Biochemist: How does a nanobody grip a mostly helical surface where leucines, isoleucines and a tryptophan mingle with acids and serines? It must cover greasy patches without stranding polar groups. Our target is LYR motif-containing protein 2 from Protostomia, possibly just one domain.

Target: MSKLPKAALSLKQFMLRQEVLKLYREIFRTIRQVPDKHSQMELKAWARHDFETNRQQCDEVAIKMLIQHGRRSLTELKTSLQLSEVNGEKK

Starting nanobody: QVQLQESGGGLVQAGGSLRLSCAASGTISTYIWSGWYRQAPGKEREFVATIRFLGSTEYADSVKGRFTISRDNAKNTVYLQMNSLKPEDTAVYYCAVRGLSGGGTDYWGQGTQVTVSS

Here is the predicted structure of the unmutated complex.
Amino acid sequence: MSKLPKAALSLKQFMLRQEVLKLYREIFRTIRQVPDKHSQMELKAWARHDFETNRQQCDEVAIKMLIQHGRRSLTELKTSLQLSEVNGEKK
Amino acid sequence: QVQLQESGGGLVQAGGSLRLSCAASGTISTYIWSGWYRQAPGKEREFVATIRFLGSTEYADSVKGRFTISRDNAKNTVYLQMNSLKPEDTAVYYCAVRGLSGGGTDYWGQGTQVTVSS
């Protein structure tokens, strides 16, 4: 049995990575609400690709930039979906 | 019904810089990806740069380190900063987007000419 050496992460880096994981979970949950299946599949594919590519990121600035971009994108997606859901209530 | 309008093209000396803009009109609320392609006379359209839903970017090898793509979602605008321009960058540059609305339809601009003189 072998154990891969790891670079030590600061507490701050570890907490930022946990925040990224939570963000991606919320992004995927939100993508599942997209009614068009083709668009849903494309968004899932790119989100999965970006998550896998960025898992290796150790740079604190890069991680913060990822979180900032992801939160903005998530907000815009939720706004689009909320507009669709409102169509069934009142004008 | 999205319309894309490129701007910022023109004539520039080799080694110079240009910034292209692509403004979208219409109802695109979420971009799956946005990008730039180019076509030189007598050649096929080639990929230049893309920026995706979560902000990741990709560049053609011929422009890496010289070009930077960015997006301002509040303005519905995608930018291409082109530095250290070479005569071989001469082409018509096209903006393209795939938005969530419209079932994932690709939209293309009409193009803007970039000419780099030696």
């Amino acid at each position: 049995m072998s154990k891969l050496p790891k670079a030590a992460l600061s507490l701050k880096q570890f907490m930022l990575r946990q925040e990224v994981l939570k963000l991606y979970r919320e992004i995927f949950r939100t993508i599942r609400q997209v009614p068009d299946k083709h668009s849903q599949m494309e968004l899932k594919a790119w989100a999965r690709h970006d998550f896998e590519t960025n898992r290796q990121q150790c740079d604190e600035v890069a991680i913060k930039m990822l979180i900032q971009h992801g939160r903005r994108s998530l907000t815009e997606l939720k706004t689009s979906l909320q507009l669709s859901e409102v169509n069934g209530e009142k004008k | 019904q999205v319309q894309l309008q490129e701007s910022g093209g023109g004539l520039v000396q080799a080694g110079g810089s240009l910034r292209l803009s692509c403004a979208a009109s219409g109802t695109i609320s979420t971009y799956i990806w946005s990008g730039w392609y180019r076509q030189a006379p007598g050649k096929e359209r080639e990929f230049v740069a893309t920026i995706r839903f979560l902000g990741s970017t990709e560049y053609a090898d011929s422009v890496k380190g010289r070009f930077t793509i960015s997006r301002d979602n509040a303005k519905n605008t995608v930018y291409l900063q082109m530095n250290s321009l070479k005569p071989e960058d001469t082409a018509v540059y096209y903006c393209a987007v795939r938005g969530l609305s419209g079932g994932g339809t690709d939209y293309w601009g009409q193009g803007t000419q970039v000419t780099v003189s030696s």

Structural biologist: Every structure and binding effect here is computed rather than measured. Numbering runs sequentially along each chain, without an antibody scheme. Initially, binder Phe53 lies against target Leu43, Ser73 and Leu77, while binder Arg98 pairs with target Glu42.

Biochemist: What does p.Thr30Leu/p.Phe53Trp do?

Structural biologist: It is predicted to be tolerated, without gain, so the start remains the working design. In CDR1, Leu30 meets target Leu77 and hydrogen-bonds through its backbone to threonine's former partner, Ser80. In CDR2, Trp53 adds target Ile27 and Ile31. Losses elsewhere, including binder Ser29's hydrogen bond, may offset this.

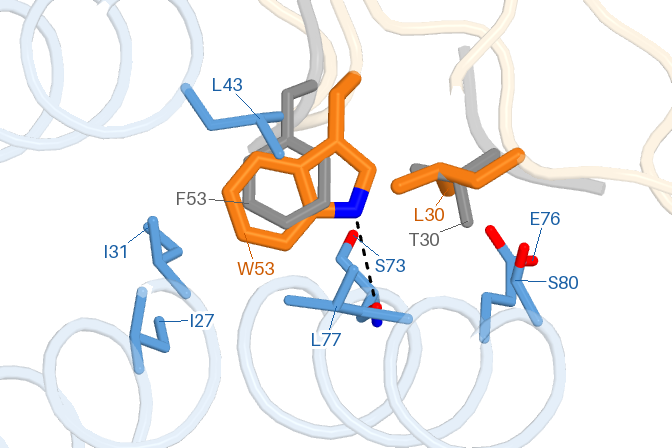
The p.Thr30Leu/p.Phe53Trp changes, old side chains gray and new orange, with target Leu43, Leu77 and Ser80 in blue. Only one of the repeated predictions is pictured each time, with dashes for its possible hydrogen bonds; a bond that most other predictions lack is treated as absent in the text.

Biochemist: And p.Thr30Arg/p.Phe53Trp/p.Gly102Gln?

Structural biologist: That is predicted to impair binding. No reliable pose emerges, so contacts cannot identify the responsible change.

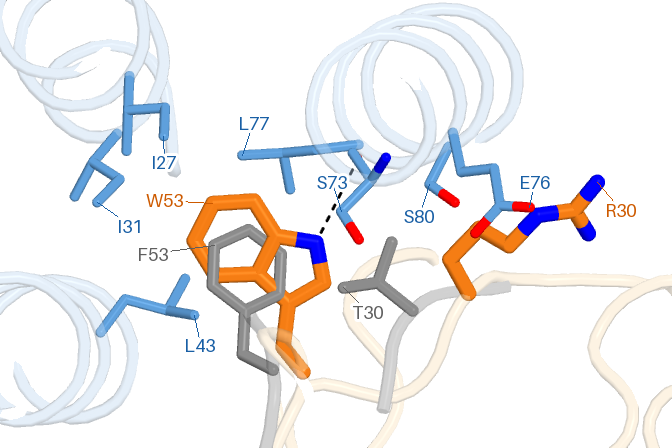
Binder p.Thr30Arg/p.Phe53Trp near target Leu43, Glu76 and Ser80.

Biochemist: What about p.Trp33Ile/p.Phe53His?

Structural biologist: This design is predicted to bind more weakly, and its placement is uncertain. Binder Trp33 only grazed target Trp46, whereas Phe53 sat against leucines that may suit polar histidine poorly. Either change could contribute.

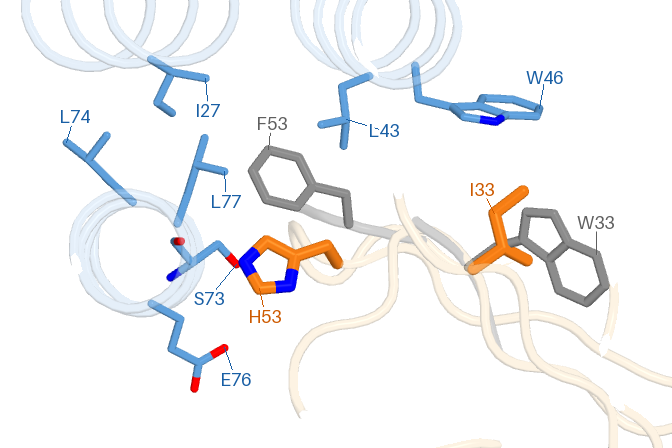
Binder p.Trp33Ile/p.Phe53His overlaid on the earlier pose, near target Leu43, Trp46 and Leu77.

Biochemist: And p.Phe53Ser alone?

Structural biologist: It is predicted to be damaging, leaving no dependable pose. Small, polar serine presumably cannot replace a ring covering target Leu43 and Leu77.

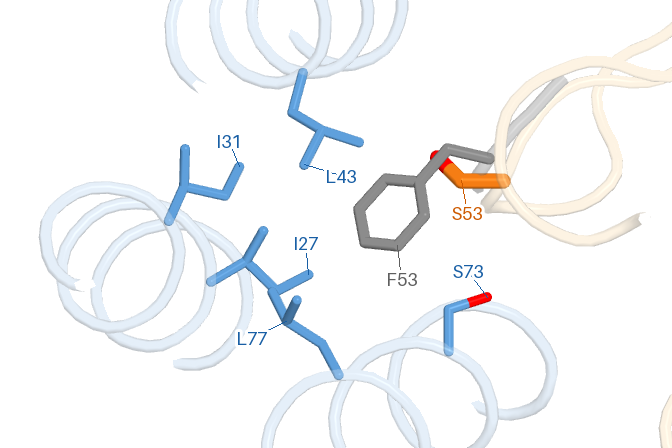
Binder p.Phe53Ser placed on the earlier pose beside target Leu43, Ser73 and Leu77.

Biochemist: In CDR3, what does p.Gly103Phe do?

Structural biologist: It is predicted to diminish binding. Glycine skimmed target Asp36, His38 and Ser39. A bulky ring may not fit there, though no trustworthy pose shows this.

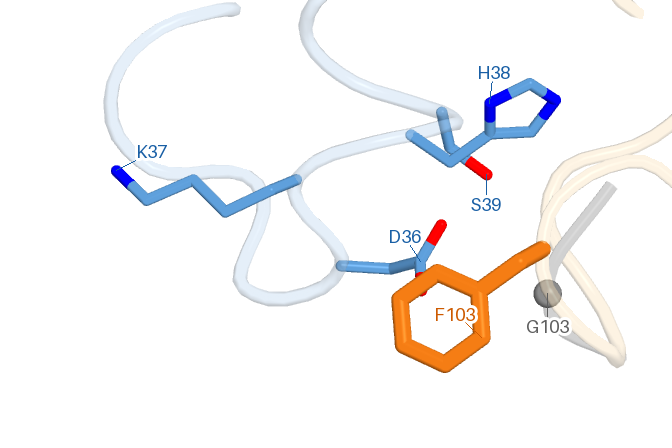
Binder p.Gly103Phe superimposed on the earlier pose near target Asp36, His38 and Ser39.

Biochemist: How about p.Arg98Lys?

Structural biologist: Predicted binding is essentially unchanged, and arginine stays. Lysine preserves the salt bridge to target Glu42, suggesting that either positive side chain serves, although binder Ser29 loses its hydrogen bond.

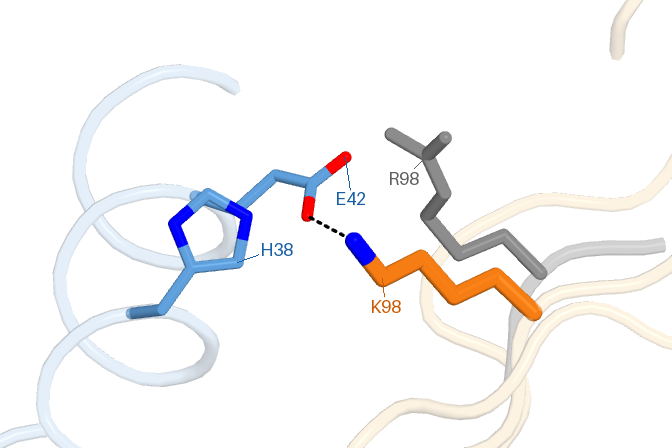
Binder p.Arg98Lys with target His38 and Glu42.

Biochemist: And p.Phe53Thr/p.Ser56Thr?

Structural biologist: The pair is predicted to impair binding, with no settled pose. Losing the ring plausibly hurts again, but binder Ser56's hydrogen bond to target Asp50 might also suffer.

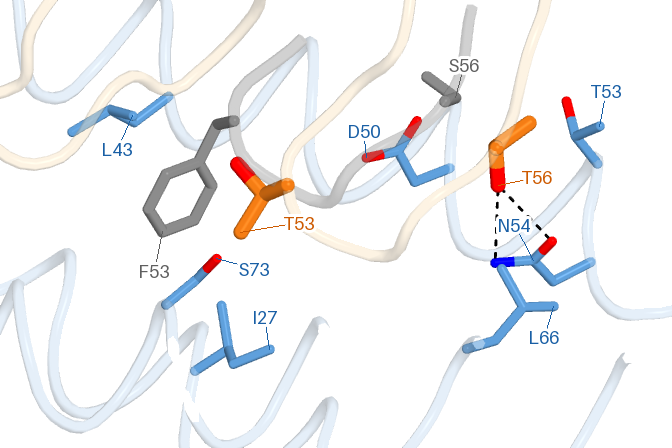
Binder p.Phe53Thr/p.Ser56Thr near target Leu43, Asp50 and Ser73.

Biochemist: What happens with p.Thr30Leu/p.Gly55Met/p.Gly99Ser?

Structural biologist: The modelled interface improves, making this the working design. Leu30 adds hydrophobic contact with target Leu77 while its backbone bonds to Ser80. Met55 reaches target His69, where glycine had no partner, and Ser99 makes no lasting contact. Binder Gly104 gains a backbone bond to target Ser39, while binder Ser29 loses its bond. Added packing may help, but no change is isolated.

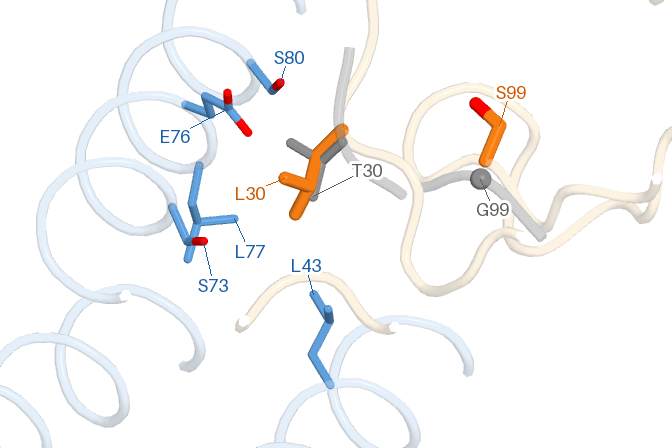
Binder p.Thr30Leu/p.Gly99Ser with target Leu43, Leu77 and Ser80.

Biochemist: From there, p.Phe53Trp/p.Gly102Tyr?

Structural biologist: The modelled interface deteriorates. Trp53 spreads onto target Ile27, Ile31 and Leu77, but Tyr102 finds no stable partner and binder Gly104 loses its bond to target Ser39. Disturbing CDR3 may outweigh the extra packing.

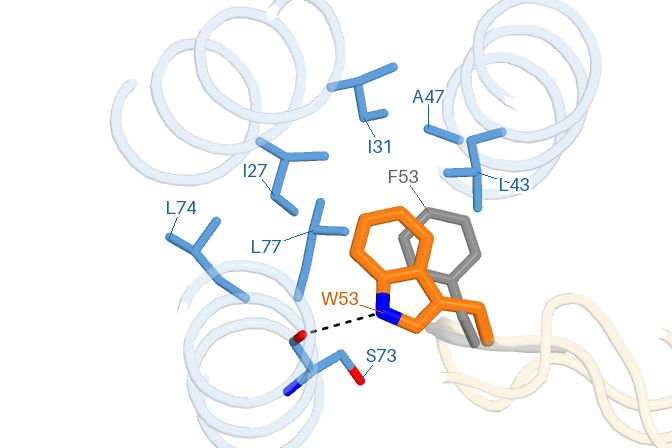
Binder p.Phe53Trp among target Ile27, Ile31, Leu43 and Leu77.

Biochemist: And p.Phe53Trp/p.Thr57Pro?

Structural biologist: This is predicted to boost binding, and both changes carry forward. Trp53 extends beyond target Leu43 to Ile31 and Leu77, and hydrogen-bonds to Ser73's backbone. Binder Met55 moves from target His69 to Trp46 and His49, while binder Leu54's backbone bonds to His69. Binder Ser56 and Gly104 lose their hydrogen bonds. Pro57 has no steady contact, but may shape CDR2 to suit the larger ring.

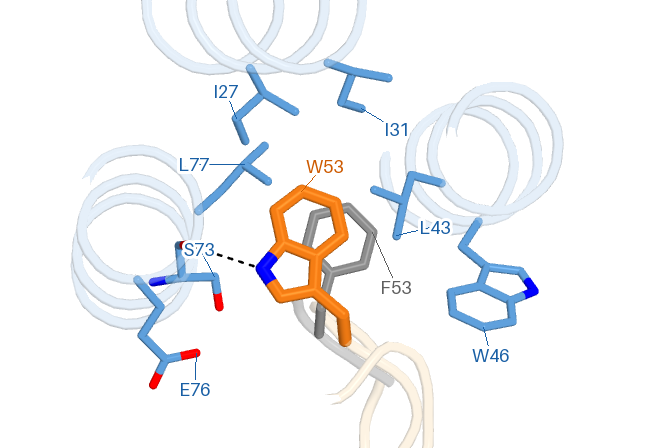
Binder p.Phe53Trp with target Ile31, Leu43, Ser73 and Leu77.

Biochemist: What of p.Leu54Tyr/p.Arg98Asn/p.Gly104Ser?

Structural biologist: It is predicted to be severely damaging, with no credible pose. Neutral asparagine cannot keep the salt bridge to target Glu42, and tyrosine may crowd leucine's place against target Ala47 and Asp50. Neither can be separated from the glycine change.

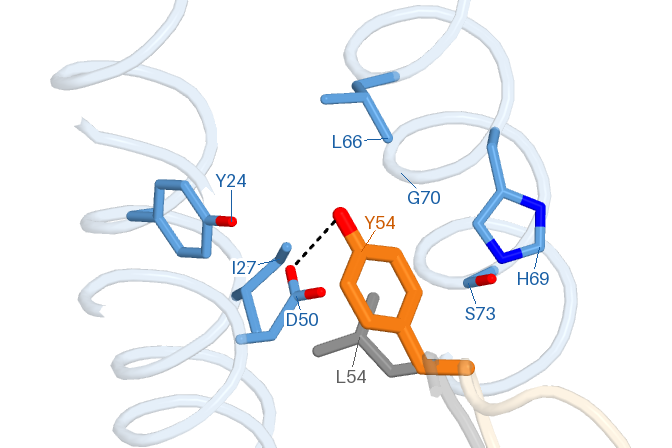
Binder p.Leu54Tyr near target Tyr24, Asp50 and His69.

Biochemist: And p.Leu30Lys/p.Leu54Met/p.Gly103Asn?

Structural biologist: These are predicted to be tolerated, but bring no advantage and are dropped. Lys30 trades target Glu76 and Leu77 for Thr79, retaining Ser80. Flexible Met54 keeps leucine's contacts and adds target Ser73, while Asn103, like glycine, only brushes target Asp36.

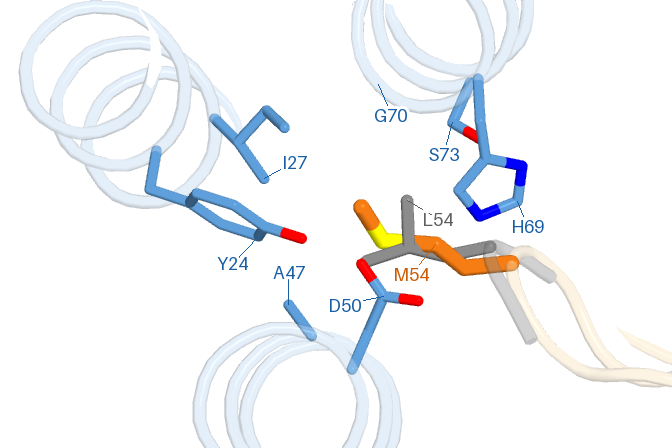
Binder p.Leu54Met beside target Ala47, Asp50 and Ser73.

Biochemist: What does p.Thr105Val do?

Structural biologist: The modelled interface holds level, so threonine stays. Neither side chain steadily engages the target from this CDR3 position.

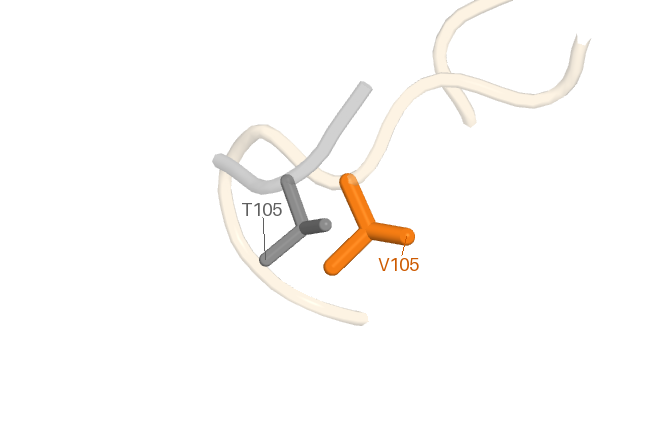
Binder p.Thr105Val, with no target residue near enough to draw.

Biochemist: And p.Trp33Tyr?

Structural biologist: It is predicted to improve binding and joins the working design. Trp33 rested against target Trp46, whereas tyrosine has no persistent contact. Binder Leu54 gains target Ile27, so the smaller ring may let CDR2 settle, though contacts explain this only partly.

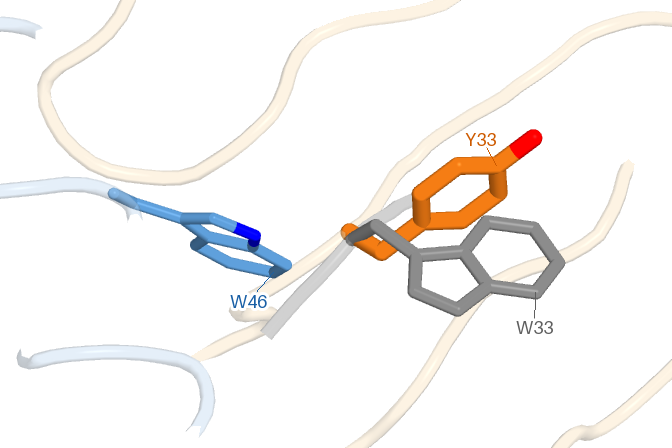
Binder p.Trp33Tyr with target Trp46.

Biochemist: How about p.Tyr31Ile/p.Ser101Ala?

Structural biologist: The pair is predicted to be advantageous and is kept. Binder position 31 has no steady contact before or after, and Ala101 gives up serine's faint touch on target Ser84. The contacts do not explain the gain.

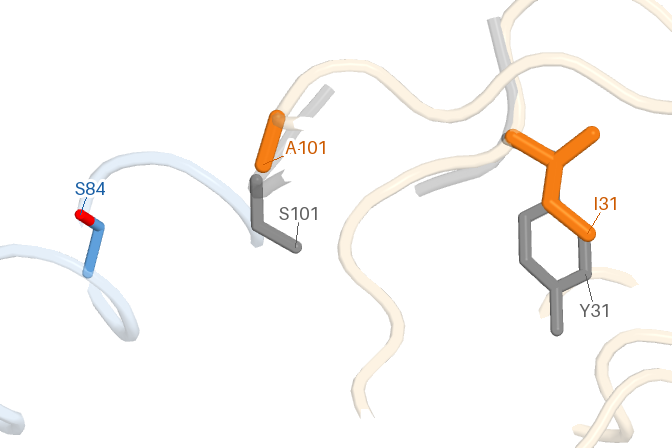
Binder p.Tyr31Ile/p.Ser101Ala with target Ser84.

Biochemist: And p.Ser29Tyr/p.Leu30Gly/p.Met55Gly?

Structural biologist: That is predicted to diminish binding. Tyr29 gains packing along target Ser80, Leu83 and Ser84, plus hydrogen bonds to Asn87 and Glu89. But the glycines surrender target Glu76, Leu77, Trp46 and His49, and may loosen their loops, which apparently costs more.

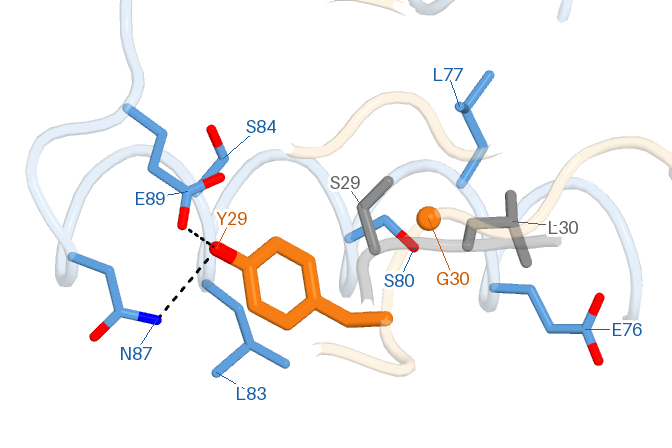
Binder p.Ser29Tyr/p.Leu30Gly near target Leu77, Ser80, Asn87 and Glu89.

Biochemist: What about p.Ser56Asn/p.Leu100Ile/p.Gly103Ala?

Structural biologist: This is predicted to bind more tightly and becomes the working design. Ile100 retains leucine's contacts with target Val34 and Ser39 and adds Leu43. Ala103's backbone bonds to target Asp36, which glycine merely skimmed, while Asn56 has no regular partner. A snugger CDR3 is a plausible reason, though the changes came together.

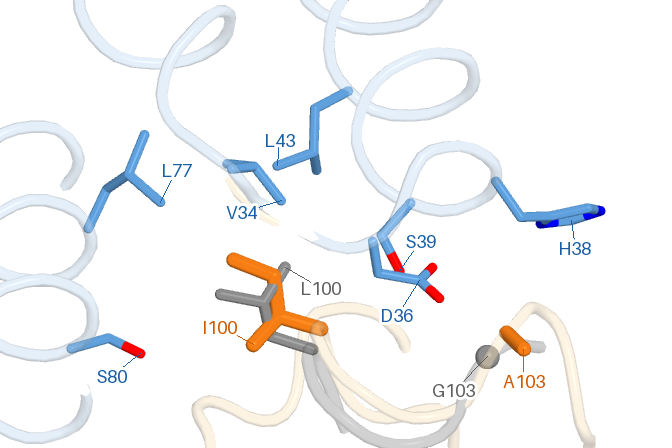
Binder p.Leu100Ile/p.Gly103Ala with target Val34, Asp36, Ser39 and Leu43.

Biochemist: And p.Ile100Trp?

Structural biologist: Predicted binding stays about the same, so isoleucine remains. Tryptophan reaches target Pro35, Ser80, Leu81 and Ser84 but leaves Leu43, and binder Arg98 loses packing against target Glu42. These exchanges seem to cancel.

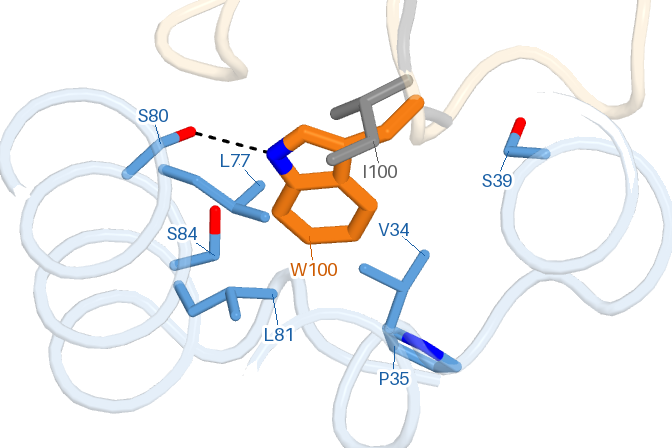
Binder p.Ile100Trp among target Val34, Pro35, Ser80 and Leu81.

Biochemist: Which design is best overall?

Structural biologist: The working design, which is predicted to bind far more tightly than the start. It carries p.Thr30Leu/p.Tyr31Ile/p.Trp33Tyr/p.Phe53Trp/p.Gly55Met/p.Ser56Asn/p.Thr57Pro/p.Gly99Ser/p.Leu100Ile/p.Ser101Ala/p.Gly103Ala.

Its sequence: QVQLQESGGGLVQAGGSLRLSCAASGTISLIIYSGWYRQAPGKEREFVATIRWLMNPEYADSVKGRFTISRDNAKNTVYLQMNSLKPEDTAVYYCAVRSIAGAGTDYWGQGTQVTVSS

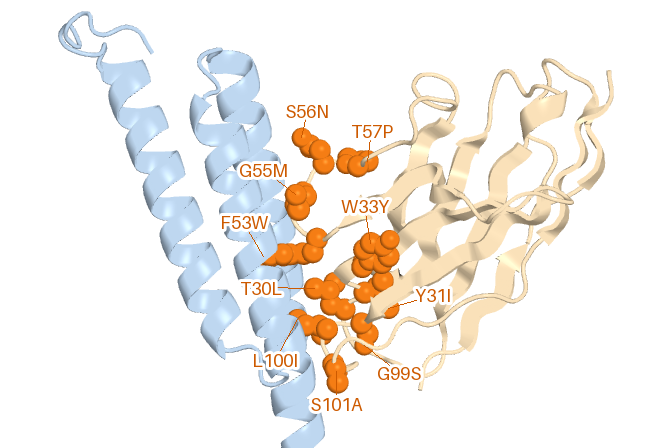
The final complex, target pale blue and binder pale orange, with side chains that differ from the start as orange spheres.

Biochemist: So what does this target want from a binder?

Structural biologist: The predictions favor a large hydrophobic aromatic at binder position 53, facing target Leu43 and Leu77, although tryptophan comes out ahead only alongside Pro57. Around it they favor nonpolar binder side chains: Leu30 against target Leu77, leucine or methionine at 54 against target Ala47, Met55 against target Trp46, and Ile100 against target Val34 and Leu43. At binder position 33, they prefer tyrosine to tryptophan.

The target's acids take polar partners: Glu42 pairs with arginine or lysine at binder position 98, Glu76 with framework Arg71 and Asn73, and Asp36 with the backbone of binder Ala103.

In the binder, the predictions disfavor a small polar residue at 53 and phenylalanine at 103. Combined changes also warn, less specifically, against losing the charge at 98 or stripping 30 and 55 to glycine. Reaching more of the target does not by itself improve predicted binding when established contacts are lost in exchange.